# Substitutions in a minibinder against an Arthrobacter DUF6314 domain-containing protein

The target was a DUF6314 domain-containing protein from Arthrobacter.

Target sequence: MDETAPGSLGVEDPIAFLTGVWWTERRLLDRASGISGTFSGLTTFTPDSDGLAWVEEGTACWPHFQAPASRTYRVSAVGATMIVRFPDQRVLCRLDLRSGQAQDVHGCPLDTYRVAFHIRAADAIEYSWDVTGPAKDHFLSTRLTRLR

Starting sequence of the 80-residue minibinder: MKKYKVKIENLPESIQHMLKLYGIKGVLELILDEENELNKNVKVKAEEDEDGKLVLKFTIILDDGMIMEFPPVETEAEEI

Backbone model:
């Protein structure tokens, strides 16, 4: 078996798989202006009574400014499908991880959010947000590397 | 209810660039001790320190829920 081949890792238990701490690198592109930024830091998936707390903490950088940044989601699972919610419990996306690749589309009143999520290996996840609307044209690409 | 006029040109350059990126320029009119929403992405809370200077805390909220919190900034301001 070719252990170096690119591929996907299917996951049957999203909660068990995600739990832990991941080094996080993100690139943010505003296609309308051509301005890009970065984020780096940690993503922590911590079990609680209802699933996982999905917390990011780090630094966001644009060409002329930077600041501490954070983001929080909640994760639950139905079988191999992870359900991602904002802190106010609105559903953001549903992602079936059995094949290691999943996509979803979430519509807001004016904007469309397309998510793609790819588990490349036991220690490597890539995911992206493609956000379009009358005042938005953003692409966010994130790499997670497991630290533990 | 106190209001203050703050010239953006008197703020640190990093804050000026951030505000410009989000389409905010010129002069800010801020209500003391309240969360002032400048637009859907940018909020600022204005407080007075013990020396009577205005201290501003800027926050950016992105559509994916990311929150950027800038360090407090002292500035001169004109009470309205």
């Amino acid at each position: 078996m070719d252990e170096t081949a690119p591929g996907s890792l299917g996951v049957e238990d999203p909660i068990a798989f995600l739990t832990g701490v991941w080094w996080t690198e993100r690139r943010l592109l505003d296609r309308a202006s051509g301005i890009s930024g970065t984020f780096s830091g940690l993503t922590t998936f911590t079990p609680d009574s209802d699933g996982l707390a999905w917390v990011e903490e780090g630094t966001a950088c644009w060409p002329h400014f930077q600041a501490p940044a954070s983001r929080t989601y909640r994760v639950s699972a139905v079988g191999a499908t992870m359900i991602v919610r904002f802190p106010d419990q609105r559903v953001l996306c549903r992602l079936d991880l059995r094949s290691g690749q999943a996509q979803d589309v979430h519509g807001c009143p004016l904007d469309t959010y397309r998510v793609a999520f790819h588990i490349r290996a036991a220690d490597a996840i890539e995911y992206s947000w493609d956000v379009t609307g009358p005042a938005k044209d953003h692409f966010l690409s994130t790499r997670l590397t497991r630290l533990r | 209810m106190k209001k203050y006029k703050v010239k953006i040109e008197n703020l640190p350059e990093s804050i000026q660039h951030m505000l410009k990126l989000y389409g905010i320029k010129g002069v800010l009119e801020l209500i003391l001790d309240e969360e002032n929403e400048l637009n859907k992405n940018v909020k600022v809370k204005a407080e007075e320190d013990e020396d009577g200077k205005l201290v501003l805390k800027f926050t950016i909220i992105l559509d994916d829920g990311m929150i950027m919190e800038f360090p407090p900034v002292e500035t001169e301001a004109e009470e309205i």

All structures and binding effects described here were inferred by computation, and none was observed experimentally.

## Step 1: M66G and I67Q

The predicted affinity of the M66G/I67Q variant fell sharply relative to the reference, meaning the best design so far, here the starting binder. Both positions lay in the binder's sixth strand. M66 had rested against target F39, A69 and R71, while I67 formed a backbone hydrogen bond with target S70. The variant could not be placed reliably on the target. Glycine removes a hydrophobic side chain and tends to destabilize strands, which offered a plausible explanation, but its effect could not be separated from that of the glutamine.

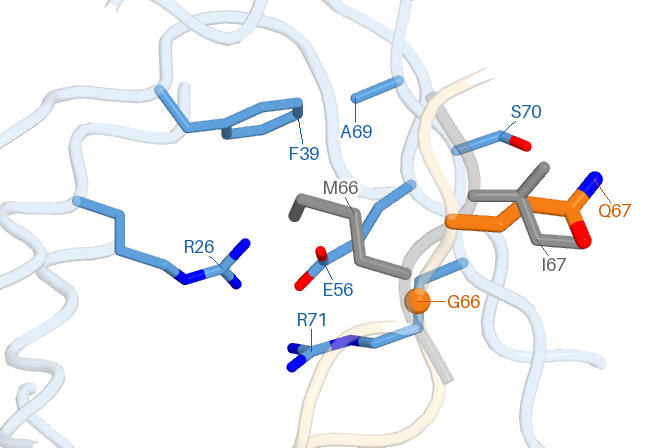
The M66G/I67Q site, with old side chains in gray, new ones in orange and target residues, including F39, A69, S70 and R71, in blue. Here and below, any dashes link polar atoms that lie close in one sampled model; the text goes by what most predictions agree on, which may be fewer bonds.

## Step 2: M68H

Under M68H, predicted binding was severely impaired. Binder M68, in the same strand, had lain against target A60, F65 and A67, and with histidine no dependable complex emerged. These target side chains are nonpolar, so a rigid, polar ring was probably a poor replacement for a flexible methionine that could mold itself to them.

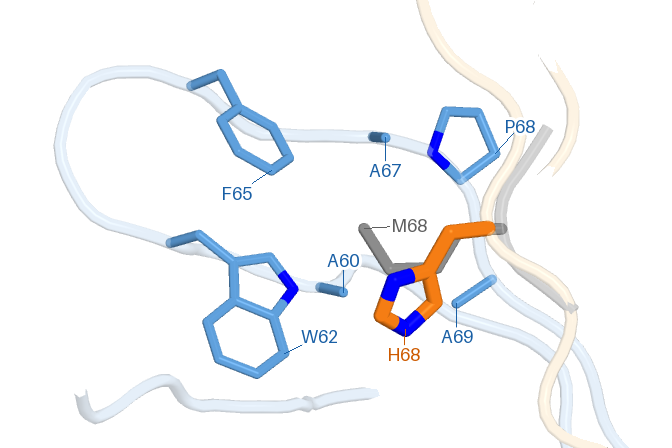
M68H beside target A60, W62, F65 and A67.

## Step 3: M66A

The computed verdict on M66A was that it was strongly detrimental. The methionine's contacts with target F39, A69 and R71 gave way to an uncertain binding arrangement. Because binder I67 was untouched, this step showed that shortening residue 66 was sufficient for a large predicted loss. Alanine presumably could not reach far enough to cover that surface.

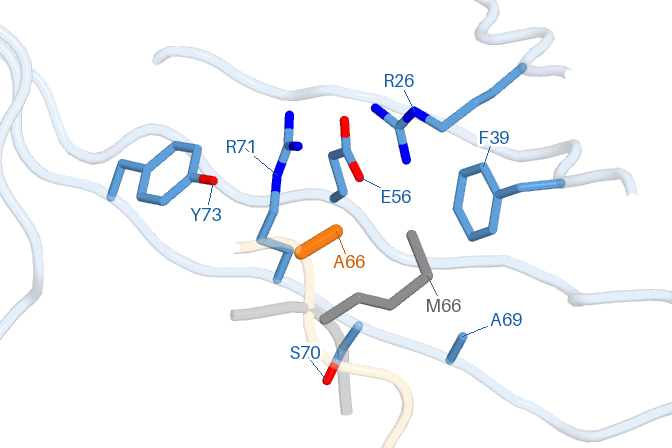
M66A with target F39, E56, A69 and R71.

## Step 4: M18S and D64E

Together, M18S and D64E made predicted binding much weaker. M18, in the binder's first helix, had touched target F65. D64, in a binder loop, had formed a salt bridge with target R71 and a backbone hydrogen bond to target Y73. No reliable placement was obtained for the variant. Serine gave up nonpolar bulk, and glutamate kept the charge but carried it farther from the backbone; either could have been responsible.

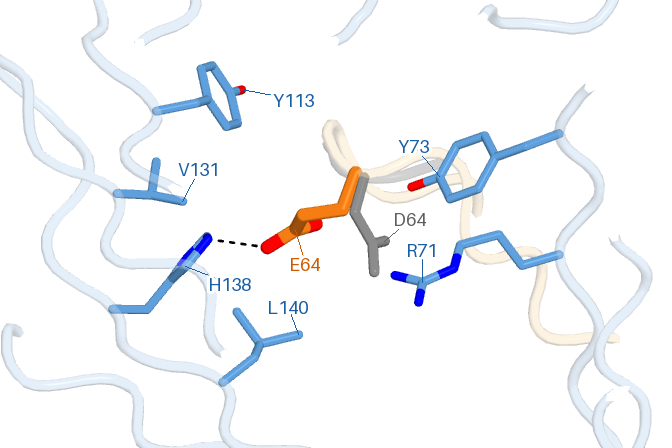
D64E near target R71, Y73 and L140.

## Step 5: I67T and F70M

Against the reference, I67T with F70M was predicted to give a poorer binder. T67 kept the backbone hydrogen bond with target S70. In the loop after the sixth strand, binder F70 had contacted target F65 and A67, whereas M70 reached only F65. Binder L21 also lost target F65. New contacts from binder D63 to target V131 and H138, and from binder D64 to target L140, evidently did not compensate. Thinner coverage around target F65 was a possible cause, though neither substitution was tested alone.

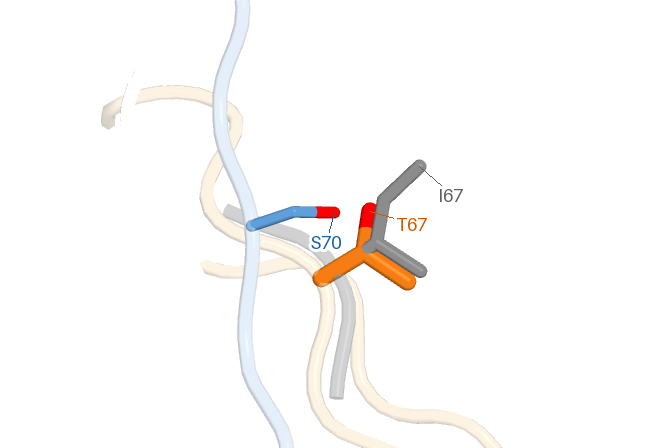
I67T beside target S70.

## Step 6: D63N and F70P

The pairing of D63N and F70P was a heavy loser for predicted binding. Binder loop residue D63 had touched target Y113 and formed a salt bridge with target K136, although it also lay near the like charge of target D111. Asparagine removed the charge, while proline removed the aromatic ring that had met target F65 and A67. The modelled complex was too uncertain to show which loss mattered more.

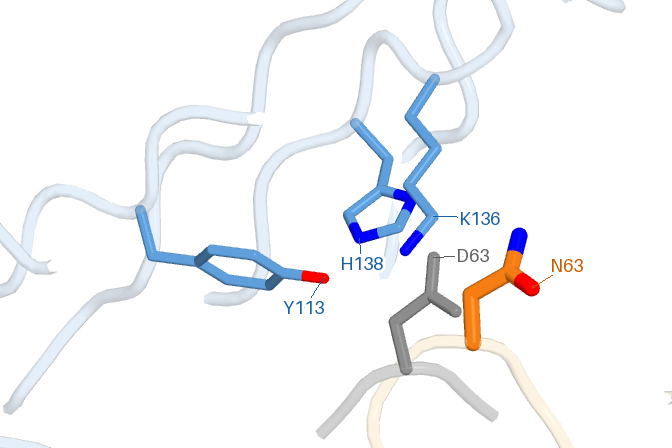
D63N with target Y113, K136 and H138.

## Step 7: L21Y

The L21Y variant's predicted affinity for the target increased. L21, in the binder's first helix, had contacted only target F65. Tyrosine retained that contact, extended to target I35 and formed a hydrogen bond with target D30. Its large ring and polar tip appeared to suit a nonpolar patch bordered by a carboxylate. Elsewhere, binder I60 met target F65, binder D63 met target H138, and binder D64 gained a backbone hydrogen bond to target R71. L21Y was carried forward in the new reference.

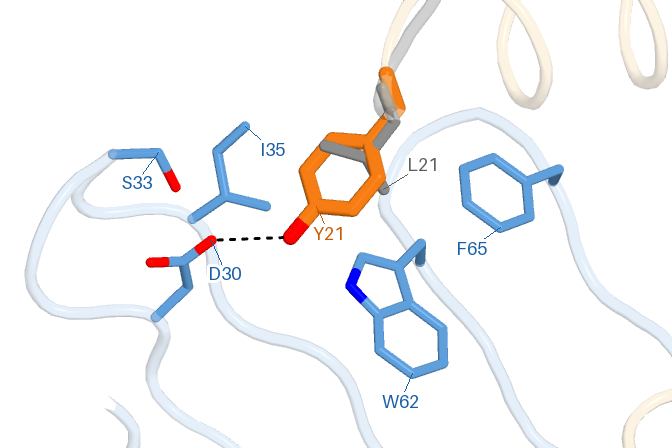
L21Y among target D30, I35, W62 and F65.

## Step 8: D63P

Modelled binding was essentially preserved under D63P. Binder D63 had lain against target K136 and H138, whereas proline leaned on target W62. Binder Y21 shifted from target F65 to W62, binder D64 gained target L28 but lost its salt bridge with R71, and binder M66 lost target E56. The gains and losses appeared to cancel, suggesting that the charge at binder position 63 was dispensable. The reference was not changed.

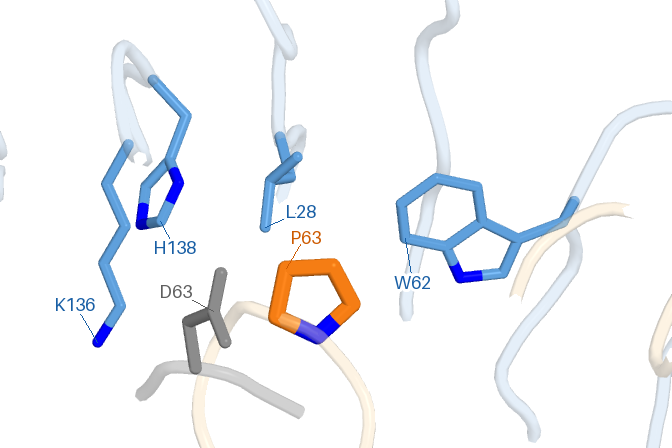
D63P with target L28, W62, K136 and H138.

## Step 9: K40E

K40E was computed to be of little consequence. In the starting design this binder loop lysine had been near target K136, so a charge reversal might have been expected to help. In the current reference, however, it made no persistent contact with the target, and neither did glutamate. The substitution was not retained.

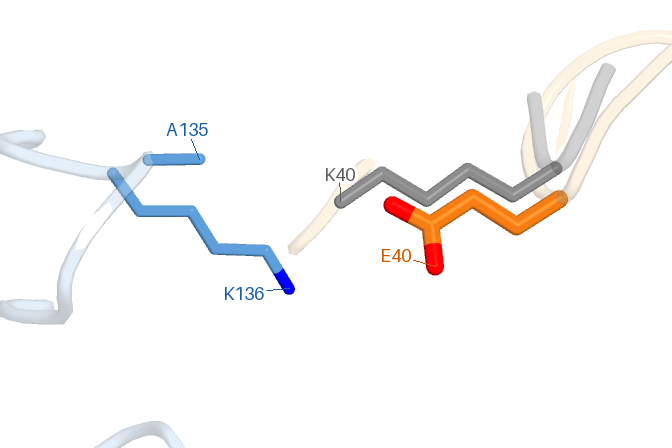
K40E and target A135 and K136.

## Step 10: Y22F

Y22F made predicted binding stronger. Y22, in the binder's first helix, had only grazed target F65, whereas phenylalanine settled against it. Binder Y21 also gained target W62, while binder I60 lost target F65. Removing the hydroxyl probably let the ring sit more comfortably in nonpolar surroundings. The reference now carried both L21Y and Y22F.

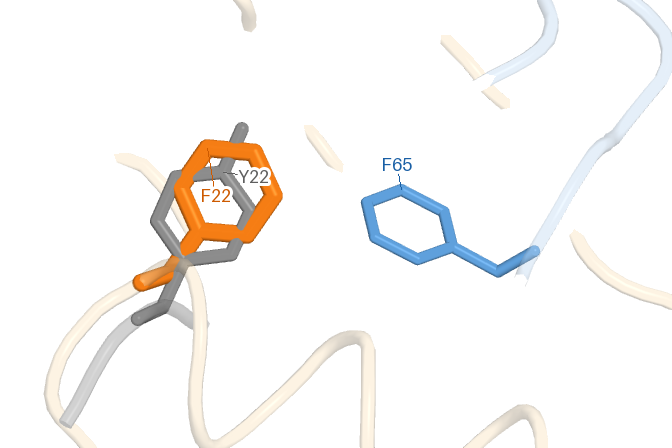
Y22F beside target F65.

## Step 11: D63P and T75V

Relative to this reference, D63P with T75V was predicted to leave a poorer binder. Binder D63 had formed a backbone hydrogen bond to target Y113 and contacted target K136 and H138. Proline this time only brushed target L28 and H138, and binder F22 lost target F65. Position 75, in the binder's seventh strand, had no lasting target contact as either threonine or valine. Since D63P alone had been neutral before Y22F, the decline could have reflected the valine, the changed background or both.

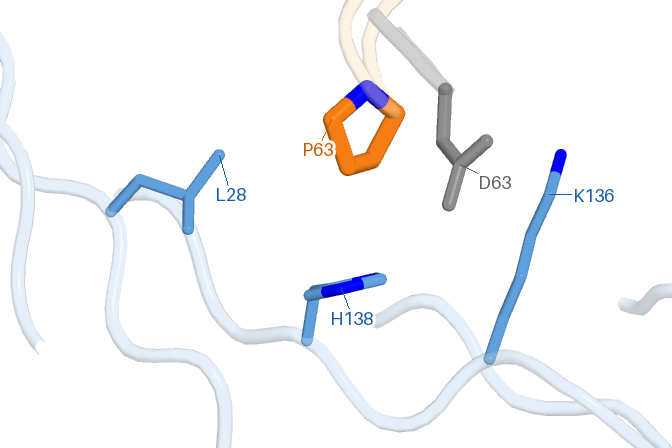
D63P near target L28, K136 and H138.

## Step 12: M66L

M66L was best described as neutral for predicted binding. In the reference, binder M66 contacted target F39, E56, A69, S70 and R71. Leucine kept F39, A69 and S70 but not the others, and binder D63 lost target H138. Unlike alanine, leucine seemed large enough to cover the essential nonpolar part of this site. The reference kept its methionine.

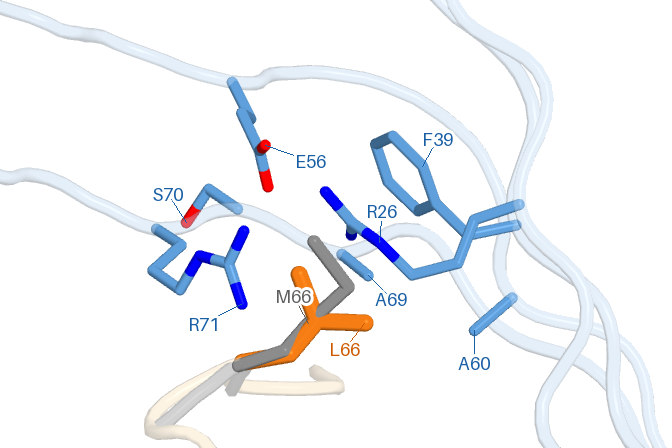
M66L with target F39, E56, A69, S70 and R71.

## Step 13: S14D

The S14D variant's predicted affinity was maintained. Serine and aspartate both touched target F65 from the binder's first helix, and the added charge found no new partner. Binder L62 lost its contact with target W62 at no evident cost. Position 14 thus appeared to tolerate either small polar residue, and S14D was not carried forward.

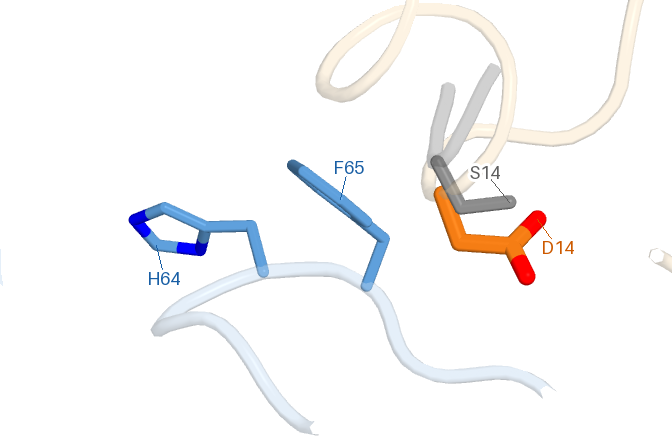
S14D beside target H64 and F65.

## Step 14: F70N

Under F70N, binding was predicted to be greatly impaired. Binder F70 had rested on target F65 and A67, but asparagine made only glancing contact with target Q66 and A67. Binder L62 again lost target W62, a change tolerated in the previous step. The likelier cause was therefore that a small polar amide could not replace the phenyl ring against target F65.

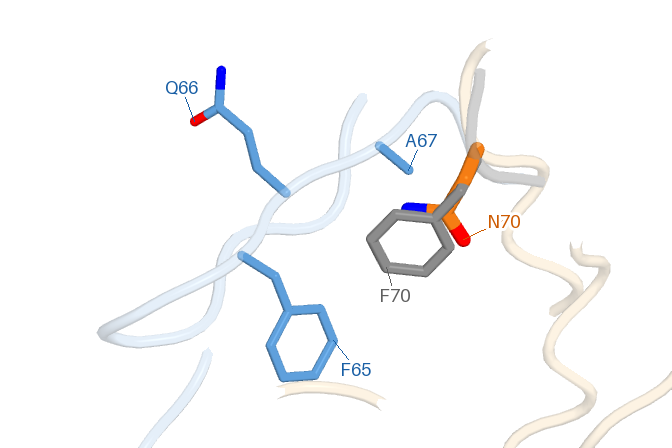
F70N with target F65, Q66 and A67.

## Step 15: E69Y and F70Y

The combination of E69Y and F70Y was computed to be strongly detrimental. In the binder's sixth strand, Y69 preserved the glutamate's backbone hydrogen bond with target P68, and binder Y70 still contacted target F65 and A67. Only the contact between binder L62 and target W62 disappeared, so the contacts did not explain the size of the loss. An unfavorably buried hydroxyl at position 70 was conceivable, but so was a penalty from replacing E69.

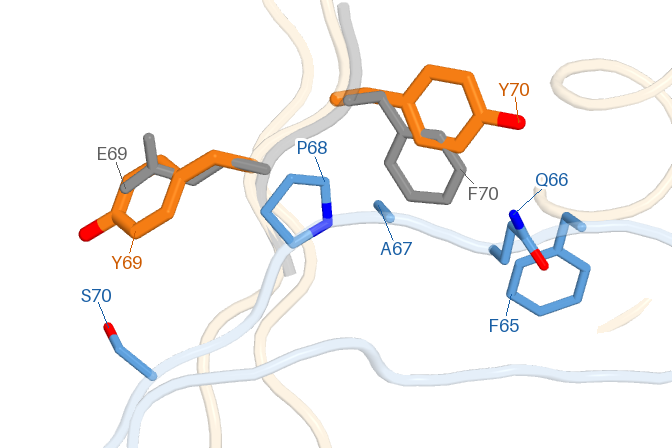
E69Y and F70Y with target F65, A67, P68 and S70.

## Step 16: F22L

F22L made modelled binding far weaker. Binder F22 had contacted target F65, whereas leucine made no sustained target contact. Binder Y21 also lost target F65, binder L62 lost target W62, and binder D63 lost target K136. Hydrophobicity alone was apparently insufficient at position 22. Taken with the tyrosine result, this suggested a preference for an aromatic ring without a hydroxyl, perhaps partly to support neighboring side chains.

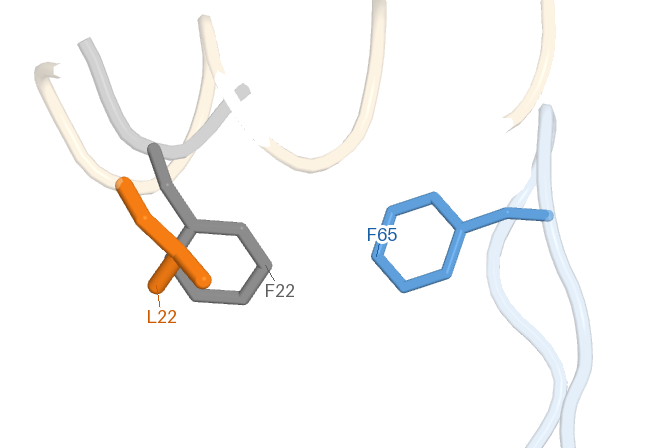
F22L beside target F65.

## Step 17: M66I

Against the reference, M66I was predicted to produce a much poorer binder. Of the methionine's contacts with target F39, E56, A69, S70 and R71, isoleucine kept only R71, and binder F22 lost target F65. Leucine, which is the same size, had been tolerated, so shape was the probable difference. Isoleucine branches next to the backbone and may have been unable to direct its bulk toward target F39 and A69.

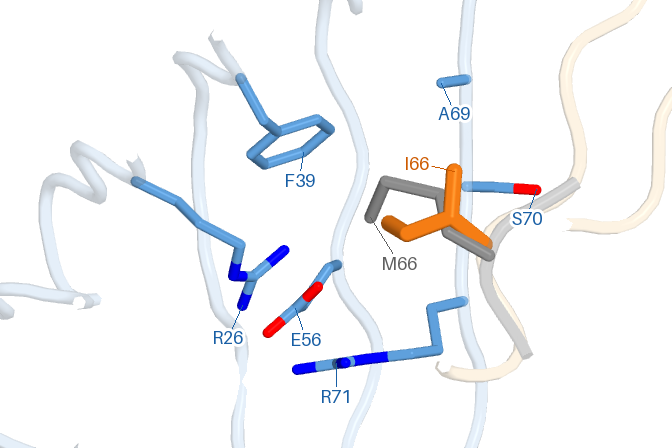
M66I with target F39, A69, S70 and R71.

## Step 18: L62D and D63P

L62D with D63P was a winner for predicted binding. L62, in the binder's fifth strand, had simply touched target W62. Aspartate kept that contact and added a hydrogen bond, consistent with the ability of tryptophan's ring NH to donate to a carboxylate. Binder P63 also lay against target W62, giving up the former aspartate's contacts with target Y113, K136 and H138. Binder D64 gained a salt bridge with target R26 and a contact with target L28.

The improvement came even though binder Y21 lost target D30 and W62, and binder F22 lost target F65. D63P had not helped in earlier steps, which pointed toward D62 or cooperation between the pair, but L62D was never tested alone. Both substitutions entered the reference.

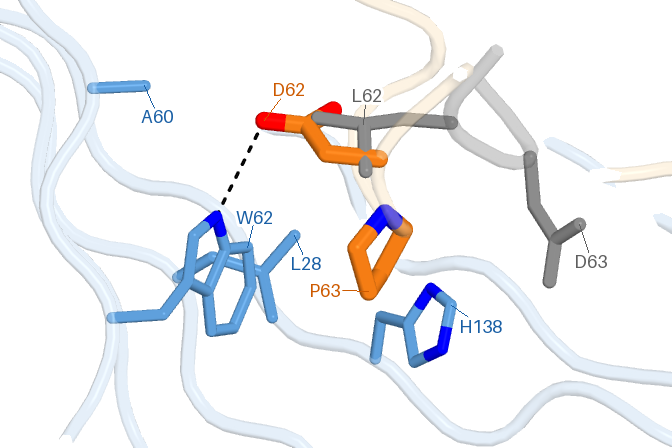
L62D and D63P with target L28, A60, W62 and H138, the old binder being superimposed on the new pose.

## Step 19: D62L and M66L

The predicted affinity of the D62L/M66L variant decreased greatly. Binder L62 still touched target W62 but could not form the aspartate's hydrogen bond. Binder L66 matched the methionine's contacts with target F39, A69, S70 and R71, and binder Y21 regained its hydrogen bond to target D30 without rescuing the variant. Because M66L had been neutral in an earlier background, the loss of D62 was the more probable cause, although this step did not isolate it. Neither substitution was kept.

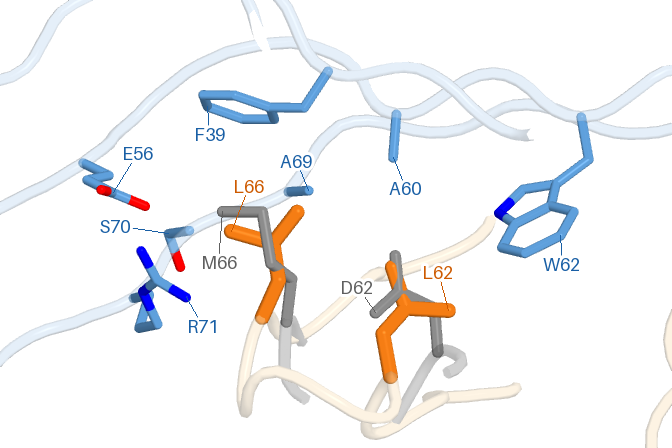
D62L and M66L with target F39, W62, A69, S70 and R71.

## The final design

The best design was that of step 18, carrying L21Y, Y22F, L62D and D63P. Its interface was modelled with confidence, and it was predicted to bind far better than the starting binder.

Final sequence: MKKYKVKIENLPESIQHMLKYFGIKGVLELILDEENELNKNVKVKAEEDEDGKLVLKFTIIDPDGMIMEFPPVETEAEEI

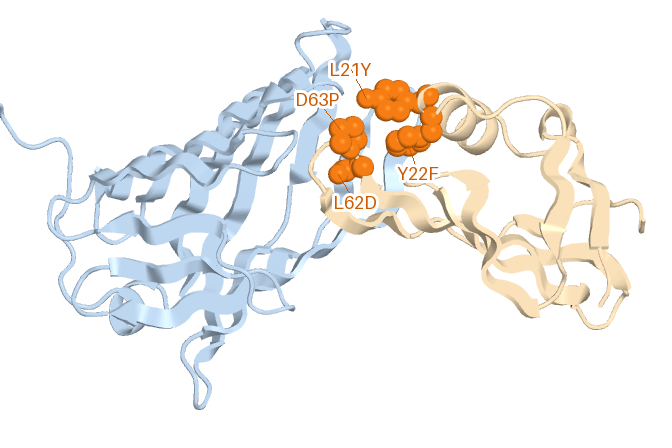
The final complex, with the target in pale blue, the binder in pale orange and side chains that differ from the start as orange spheres.

## What the predictions favored for this target

The predictions favored a binder strand paired with the target, through backbone hydrogen bonds from binder I67 and E69 to target S70 and P68, and flanked by nonpolar side chains. Binder position 66 needed to reach target F39 and A69, as methionine and leucine did. Methionine suited position 68, against target A60, W62, F65 and A67, and phenylalanine suited position 70.

Target F65 was the center of a second group of contacts, from binder S14, M18 and Y21, with binder H17 against the adjacent target H64. Tyrosine was favored at binder position 21, where it also reached target I35. Phenylalanine was favored at position 22, although its direct contact did not persist in the final model.

Polar groups were favored where they had specific partners. Binder D62, accompanied by P63, hydrogen-bonded to target W62, and binder D64 formed salt bridges with target R26 and R71. The charge changes tried at binder positions 14 and 40 made little difference.

The predictions argued against alanine or isoleucine at binder position 66, histidine at 68, asparagine at 70 and leucine at 22. Less certainly, because these were tested only in pairs, they also disfavored the other replacements of binder F70, the changes to M18 and D64, and a return to leucine at 62 beside P63.